Side-chain replacements in an antibody Fv directed at a DUF2185 protein

The site considered here, on the DUF2185 domain-containing protein of Actinokineospora alba, poses a problem of mixed chemistry. Its strands place aromatic and aliphatic side chains beside lysine, arginine and histidine, while a neighbouring loop is acidic. A binder must cover the nonpolar surface without stripping water from charges that it leaves unpaired.

The target sequence is: MGAMKSKPKPSRKVYTTKPVVEGERVVWVCHDEDGDWQFFGETYVCEDDGRIIHLGHLLDQDESLRQVLHMPIGFAATRNDETSGWDIAPYEEDDDDEED

The starting antibody Fv is: VH: QVQLQQSGTELKKPGASVKISCKATGYSLEYDATEWIKQRPGHGLEWIGEIVAHDGRSNYNENFKGKATFTANTSSNTVYMQLSSLTSEDSAVYYCARLLWGGKLDYWGQGTLVTVSA VL: DIVMTQSQKFMSTSVGDRVSVTCKASQNIYSNVAWYQEKPGQSPKTLIYSATNRASGVPDRFTGSASGTDFTLTITNVQSEDLAEYFCQQSYDDDITFGGGTKLEIK

Co-folded model of the target and the binder:
């Protein structure tokens, strides 16, 4: 039997935002339908403020992110503040790409 | 306007080293992955690796470990690739490119031709 | 490493035609594919990302599609300026890999 899929490694490229890279706390993590990882803070950003960095950078900033790295594809994790644990549930995308 | 400007053509002898620069204008490359890509004449594209300039974190294609080394100077908004112990197999055009959301290489430098001959 | 295979190295077509450039991934990479156009003497230009999304400024005659591990760039109403080499690329893995390229000739 081959090795089971493990958590993403620190070298994994992940999607995030400029505020998060600059220190804003991550409050939403998604392991999306494409197998990508997204790490967002509270600040809504436009596409120009999206960043692609190595996971290790975010882990150096916030060790608590390790708590959600076991999420299977199709799940997202949210938290309200630093004392809240992560609320993990299936990811549901808004219908913003459908006009009819 | 976003642009990546690379240093010029290099003519080298086997065993030498070369250092290629890639300067960004119109954006800060500090918190973005910058990719390095090799293209031999008449061949496809080969990913060498990437650097995030803020802390110098780099990820290398295994085939280029020991060959390529990335560095950065954030105050000049520039990343560098050094190729060591050059052989004729290193003769190629080398690109830097900006990686954006969706995994796309949205902006490419103009390319740097390196020719290695005795 | 994830291998991206473009089995057709050369293709020939005529202005006004429809042509499809194919690329096969060696494993499931979901929609993590981009397509590039490289014209003679120019750096590569992004056409498609995330398998189906057109990059800014790319005409709608360029479309991307996916079926399992088979990815397709389709060009309708081919124009003379579409003379180029086309590459697929995966970004699912930590390493980026490219297809070998497909050169499109316009008769």
């Amino acid at each position: 039997m081959g090795a089971m899929k493990s958590k993403p490694k620190p070298s994994r490229k992940v999607y995030t935002t400029k505020p998060v890279v600059e220190g804003e706390r991550v409050v939403w993590v998604c392991h999306d339908e494409d197998g990508d990882w997204q790490f967002f803070g509270e600040t809504y950003v436009c596409e120009d403020d999206g960043r692609i960095i190595h996971l290790g950078h975010l882990l150096d900033q916030d060790e608590s992110l390790r708590q959600v790295l076991h999420m299977p594809i199709g799940f997202a994790a949210t938290r309200n503040d630093e004392t809240s644990g992560w609320d993990i549930a299936p990811y549901e995308e808004d219908d913003d790409d459908e006009e009819d | 306007q976003v642009q990546l400007q690379q240093s010029g053509t290099e003519l080298k002898k086997p065993g030498a080293s070369v250092k290629i620069s890639c300067k960004a204008t119109g954006y800060s490359l500090e918190y973005d992955a910058t990719e390095w890509i090799k293209q031999r004449p008449g061949h496809g594209l080969e990913w060498i690796g990437e650097i995030v300039a803020h802390d110098g974190r780099s990820n290398y294609n295994e085939n280029f470990k020991g060959k390529a080394t990335f560095t950065a100077n954030t105050s000049s908004n520039t990343v560098y690739m050094q190729l060591s112990s050059l052989t004729s197999e290193d003769s190629a055009v080398y690109y830097c490119a900006r990686l954006l959301w969706g995994g796309k290489l949205d902006y490419w430098g103009q390319g740097t031709l390196v020719t290695v001959s005795a | 490493d994830i291998v991206m295979t473009q089995s057709q190295k050369f293709m020939s077509t005529s202005v006004g035609d429809r042509v499809s450039v194919t690329c096969k991934a060696s494993q499931n990479i979901y929609s993590n594919v981009a397509w590039y156009q490289e014209k003679p003497g120019q750096s590569p230009k992004t056409l498609i990302y995330s398998a189906t999304n057109r990059a800014s400024g790319v005409p709608d005659r360029f479309t991307g599609s996916a079926s399992g591990t088979d990815f397709t760039l389709t060009i309708t109403n081919v124009q003379s300026e579409d003379l180029a080499e086309y590459f697929c690329q995966q970004s699912y893995d930590d390493d980026i890999t490219f297809g070998g390229g497909t050169k499109l000739e316009i008769k």

All structures and outcomes described here are computed predictions, not measurements. Antibody residues are labelled heavy or light and numbered sequentially along each chain. Each step modifies the parent, meaning the best design so far.

Step 1. The binder bearing glutamate in place of light Asn32 is predicted to engage the target far less tightly than the parent does. The asparagine hydrogen-bonds to the backbone of target Asp34, whereas the variant cannot be placed reliably. Glutamate probably suffers because its side chain cannot donate a hydrogen bond and brings negative charge to an acidic loop.

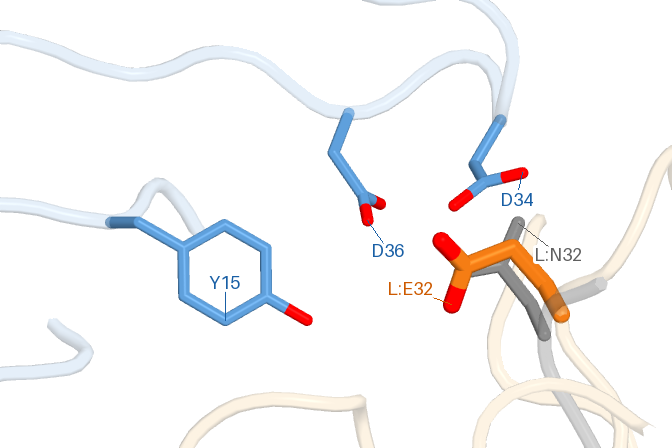
Glutamate (orange) in place of light Asn32 (gray), with target Tyr15, Asp34 and Asp36 (blue). Here and below, any dashes link polar atoms that lie close in one sampled model; a bond that most other predictions lack is treated as absent in the text.

Step 2. For glutamate in place of heavy Asp32, the prediction is a neutral change. The longer acid keeps the salt bridge to target Arg51 and also rests against that residue. Either length apparently serves the charge pair, and aspartate stays.

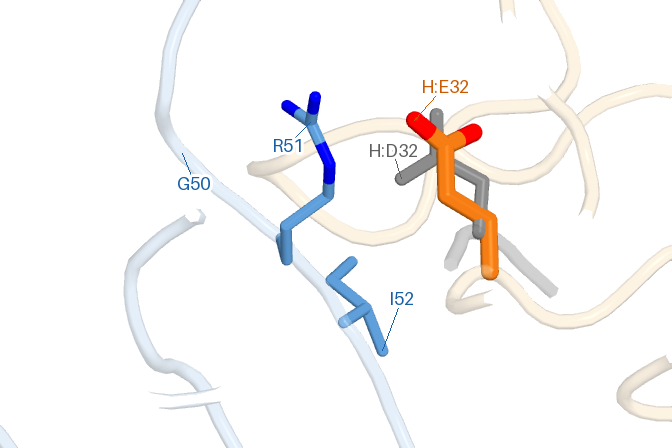
Glutamate in place of heavy Asp32, with target Gly50, Arg51 and Ile52.

Step 3. In simulations, the variant with asparagine in place of heavy Asp55 binds about as favorably as the parent. Both side chains hydrogen-bond to target His57, suggesting that the charge is dispensable. Elsewhere, light Tyr30 and Tyr92 gain contact with target Gly35, while heavy Trp101 loses its hydrogen bond to the target Arg51 backbone and its contact with target Ile52. The parent is kept.

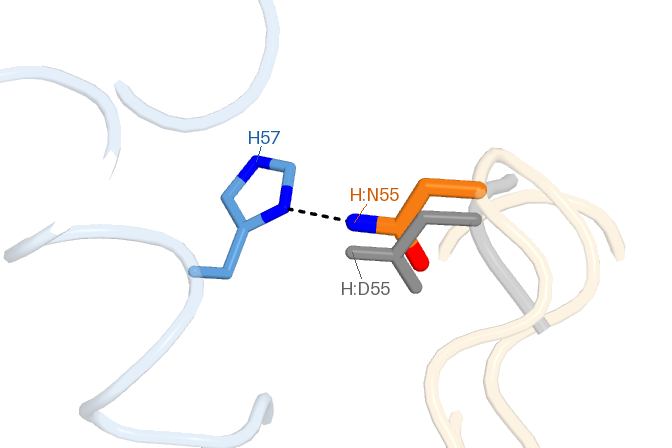
Asparagine in place of heavy Asp55, with target His57.

Step 4. With lysine in place of light Ser31, the binder is expected to hold the target about as tightly as the parent does. Serine hydrogen-bonds to target Asp34, which lysine only grazes. Attraction between opposite charges may offset the lost bond, but serine remains.

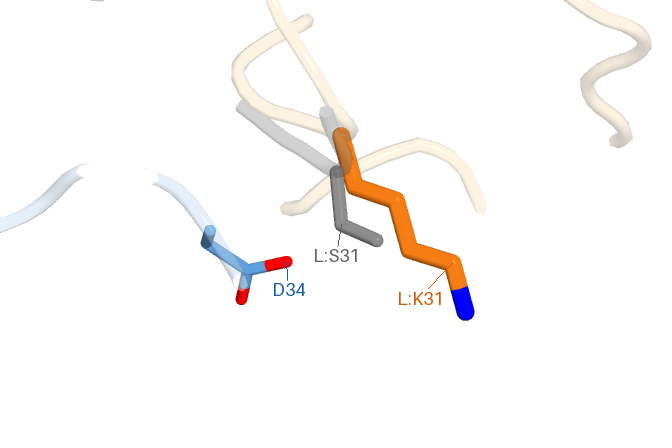
Lysine in place of light Ser31, with target Asp34.

Step 5. Glycine in place of light Ser31 is a predicted setback. The hydroxyl that bonds to target Asp34 is removed, and no dependable bound arrangement emerges. Since lysine is tolerated without that bond, the cause may be added loop flexibility or the lack of any compensating attraction.

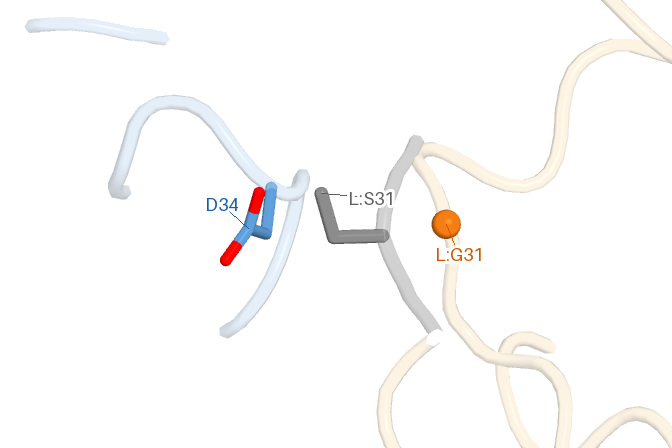
Glycine in place of light Ser31, with target Asp34.

Step 6. The variant with lysine in place of light Tyr30 and aspartate in place of light Ser31 binds less favorably than the parent in the model. In the parent, the tyrosine lies against target Asp34 and Ile73 and the serine bonds to that same aspartate; the variant's placement is uncertain. Loss of the ring and repulsion between acids are both plausible, and cannot be separated.

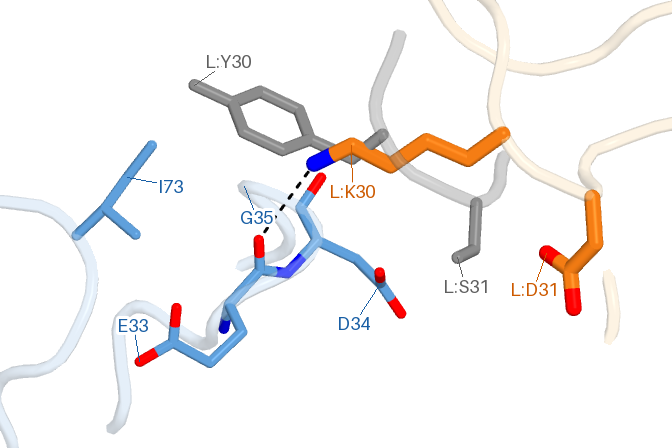
Lysine and aspartate in place of light Tyr30 and Ser31, with target Glu33, Asp34 and Ile73.

Step 7. The binder carrying glutamine in place of light Asp94 is computed to bind about as tightly as the parent. It preserves the hydrogen bond to target Ser11 and the bond from its own backbone to target Lys13, neither of which should require a charge. Contact with target Arg12 lapses, and heavy Trp101 gives up the same interactions as in step 3. Aspartate is retained.

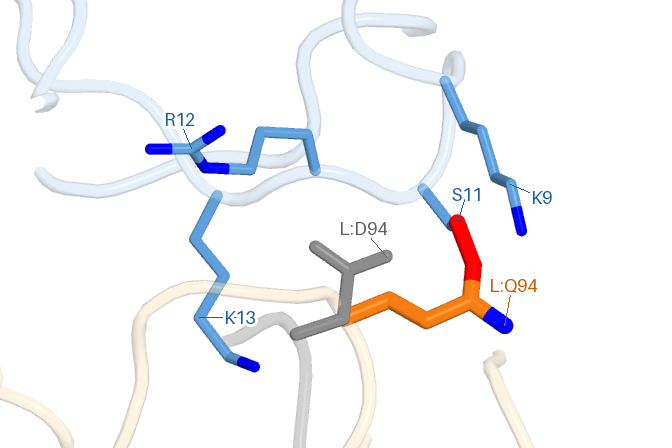
Glutamine in place of light Asp94, with target Ser11, Arg12 and Lys13.

Step 8. Alanine in place of heavy Gly103 is a predicted improvement and enters the parent. Glycine scarcely reaches target Tyr15 and Ile52, whereas the alanine backbone hydrogen-bonds to that tyrosine. The methyl group may restrict the third heavy-chain loop to a suitable conformation. The gain comes even though heavy Trp101 again loses its bond to the target Arg51 backbone and its contact with target Ile52.

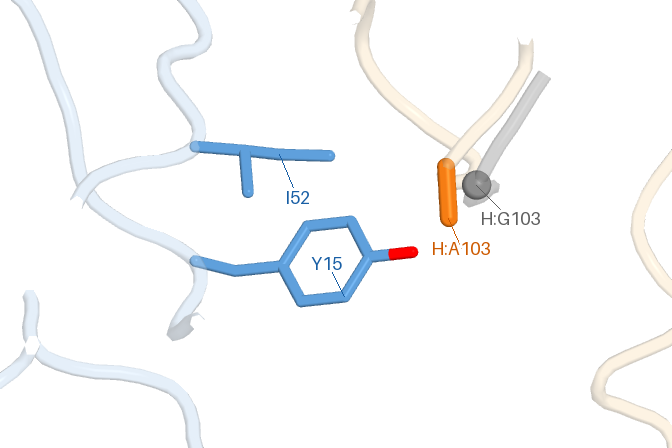
Alanine in place of heavy Gly103, with target Tyr15 and Ile52.

Step 9. In the simulated complex, proline in place of heavy Trp101 makes binding less favorable. Tryptophan spreads across target Tyr15, Phe40, Gly50 and Arg51, while proline meets only target Tyr15 and Ile52. Its small ring presumably cannot cover this partly aromatic patch, and may also distort the loop.

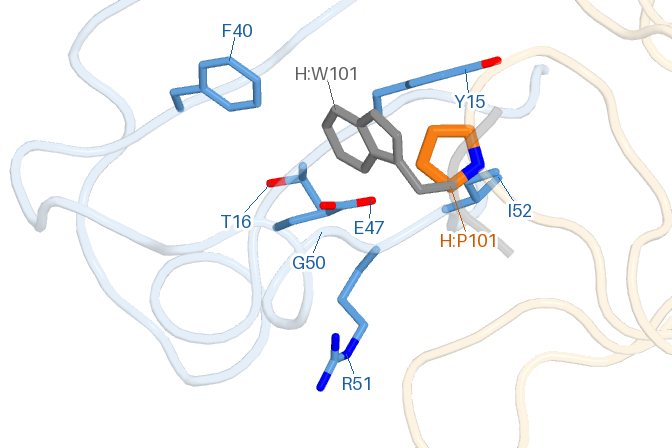
Proline in place of heavy Trp101, with target Tyr15, Phe40, Gly50, Arg51 and Ile52.

Step 10. The binder bearing methionine in place of heavy Ala33 is predicted to engage the target far more tightly, and becomes the parent. Alanine merely brushes target Ile52, but methionine settles against target Lys13, Ile53 and His54. Its long, flexible, nonpolar side chain appears to fill space over the strands that a methyl group leaves empty.

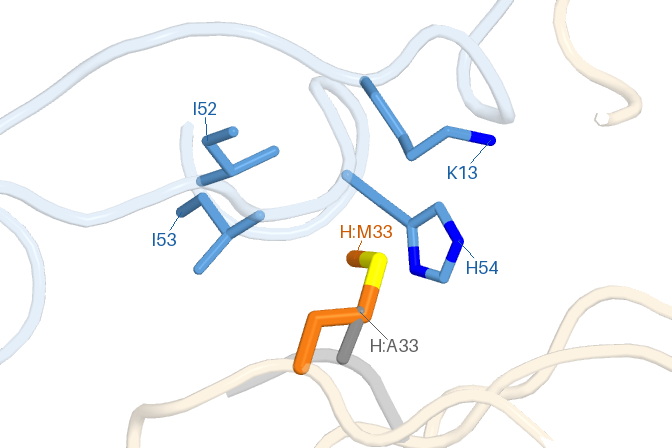
Methionine in place of heavy Ala33, with target Lys13, Ile52, Ile53 and His54.

Step 11. Aspartate in place of heavy Glu50, together with phenylalanine in place of light Tyr92, gives a computed improvement, and both are carried forward. The shorter acid no longer presses against target Lys13 and His54, yet keeps its salt bridge to the former and hydrogen bond to the latter. Heavy Glu35 now also pairs with that lysine, heavy Val52 meets target His54 and heavy Tyr31 reaches target Lys18, although the heavy Gly102 backbone loses its bond to target Tyr15. Either ring at light position 92 makes only marginal contact. The heavy chain may be seating more closely, but neither replacement can be credited alone.

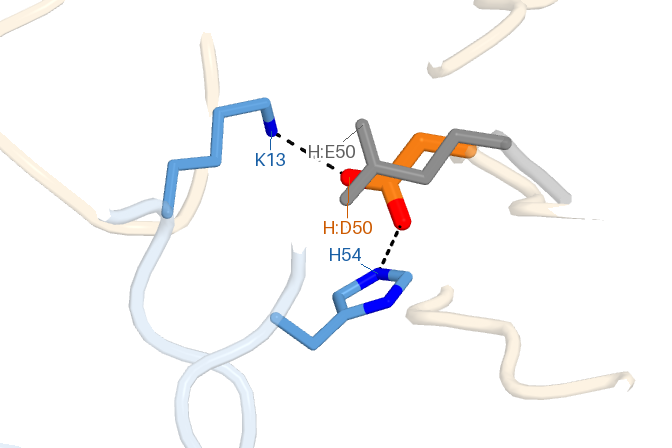
Aspartate in place of heavy Glu50, with target Lys13 and His54.

Step 12. As modelled, the variant with leucine in place of light Tyr30 binds about as favorably as the parent. Leucine keeps contact with target Asp34 but not Ile73. The light Ser31 backbone loses a bond to target Asp34, while heavy Gly102 regains its bond to target Tyr15. The aromatic ring seems inessential, though tyrosine stays.

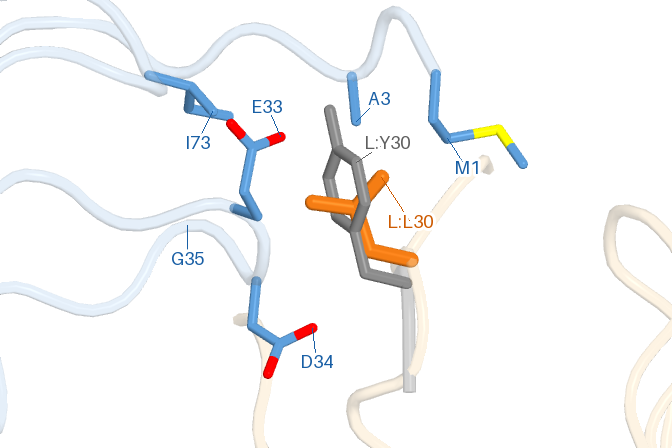
Leucine in place of light Tyr30, with target Asp34, Gly35 and Ile73.

Step 13. With leucine in place of heavy Gly102 and aspartate in place of light Ser31, the binder is expected to engage less tightly than the parent. Leucine, like glycine, hardly contacts target Tyr15 and Ile52. Aspartate exchanges serine's hydrogen bonding to target Asp34 for a close approach of like charges. Repulsion would agree with step 6, but neither step tests this aspartate alone.

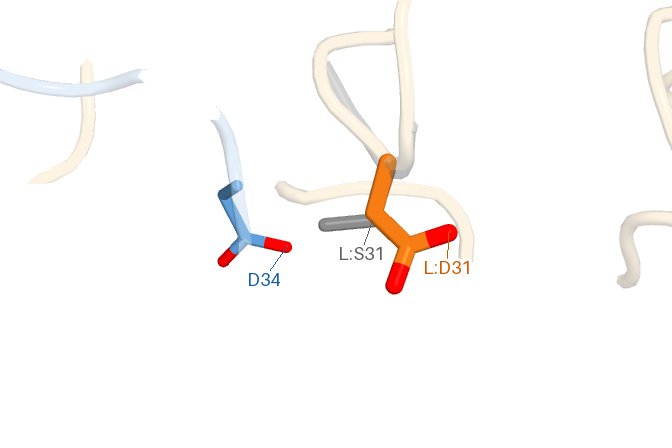
Aspartate in place of light Ser31, with target Asp34.

Step 14. For leucine in place of heavy Met33, the prediction is a setback. Leucine still touches target Lys13, Ile53 and His54 and adds Ile52, so its own contacts do not explain the result. However, the interactions that heavy Tyr31, Glu35 and Val52 gain in step 11 disappear. The branched side chain may fit less readily and displace its neighbours.

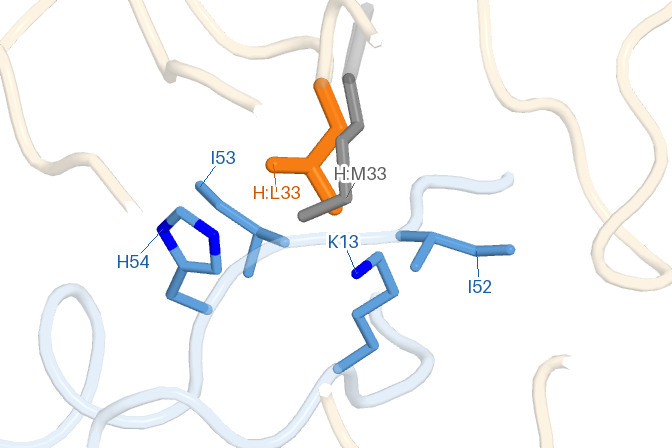
Leucine in place of heavy Met33, with target Lys13, Ile52, Ile53 and His54.

Step 15. In simulations, methionine in place of heavy Leu99 leaves binding about as favorable as before. Both residues lie against target Lys13 and Ile52, and light Ile96 gains contact with that lysine in the variant. Either nonpolar shape seems adequate here, and leucine is kept.

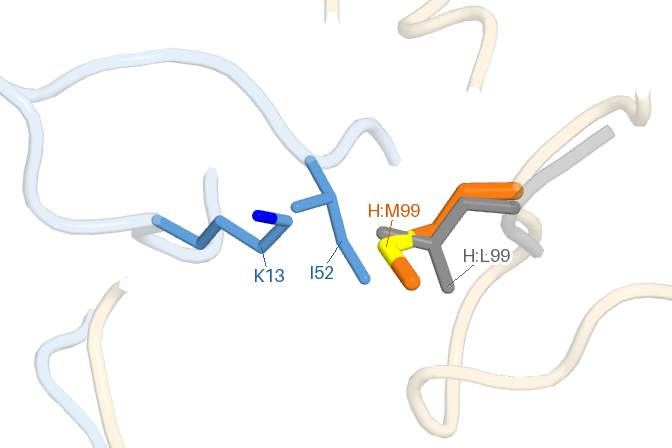
Methionine in place of heavy Leu99, with target Lys13 and Ile52.

Step 16. The binder bearing glutamate in place of heavy Asp50 and isoleucine in place of heavy Val52 is predicted to bind less tightly than the parent. Glutamate keeps the polar bonds to target Lys13 and His54 and again presses against both, while isoleucine retains target Ile53 but loses target His54. Heavy Arg57 takes over from heavy His54 against target His57. Heavy Tyr31 leaves target Lys18, and heavy Glu35 loses its salt bridge. Crowding by either longer side chain could account for the result.

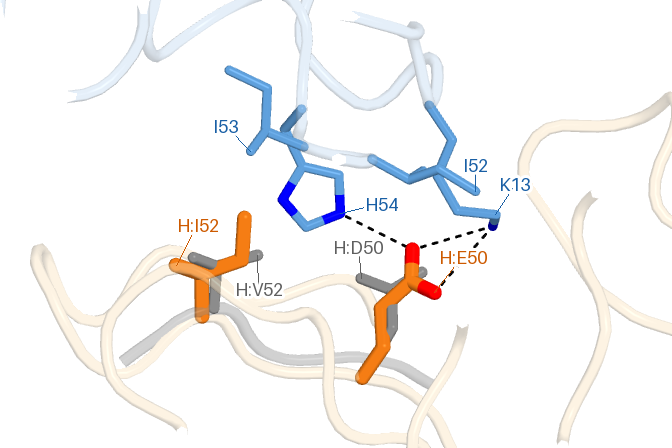
Glutamate and isoleucine in place of heavy Asp50 and Val52, with target Lys13, Ile53 and His54.

The best design overall is the parent formed in step 11, with heavy Met33, Asp50 and Ala103 and light Phe92. It is predicted to bind far better than the starting Fv, and its interface is modelled with confidence.

Its sequence is: VH: QVQLQQSGTELKKPGASVKISCKATGYSLEYDMTEWIKQRPGHGLEWIGDIVAHDGRSNYNENFKGKATFTANTSSNTVYMQLSSLTSEDSAVYYCARLLWGAKLDYWGQGTLVTVSA VL: DIVMTQSQKFMSTSVGDRVSVTCKASQNIYSNVAWYQEKPGQSPKTLIYSATNRASGVPDRFTGSASGTDFTLTITNVQSEDLAEYFCQQSFDDDITFGGGTKLEIK

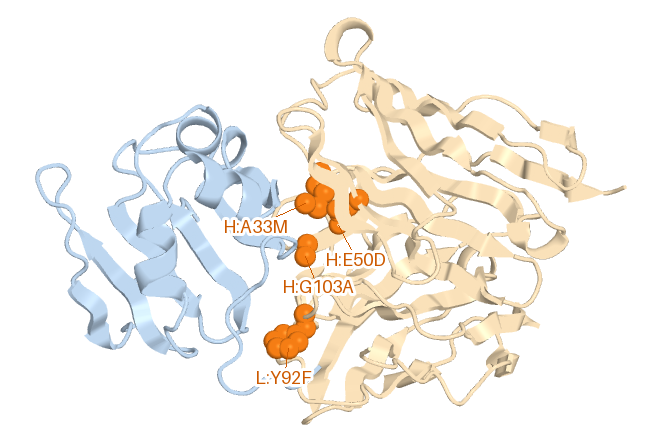
The final complex, with the target in pale blue, the binder in pale orange and side chains that differ from the start as orange spheres.

Over the target's strands, the predictions favor well-fitted nonpolar cover: a broad aromatic ring at heavy 101, methionine rather than alanine or leucine at heavy 33, and leucine or methionine at heavy 99. Alanine at heavy 103 appears to support a backbone bond to target Tyr15. Acids answer the adjacent positive charges, with heavy Glu35 and Asp50 sharing target Lys13 and either acid at heavy 32 meeting target Arg51. Compact residues are preferred at heavy 50 and 52, although that evidence comes only from paired replacements.

At the acidic loop around target Asp34, the predictions favor keeping the neutral hydrogen-bond donors light Asn32 and Ser31, with lysine tolerated at the latter. Light 30 accepts tyrosine or leucine, and heavy 55 and light 94 accept an amide in place of an acid. The changes to avoid are negative charge at light 32 and probably light 31, glycine at light 31, and proline in place of heavy Trp101.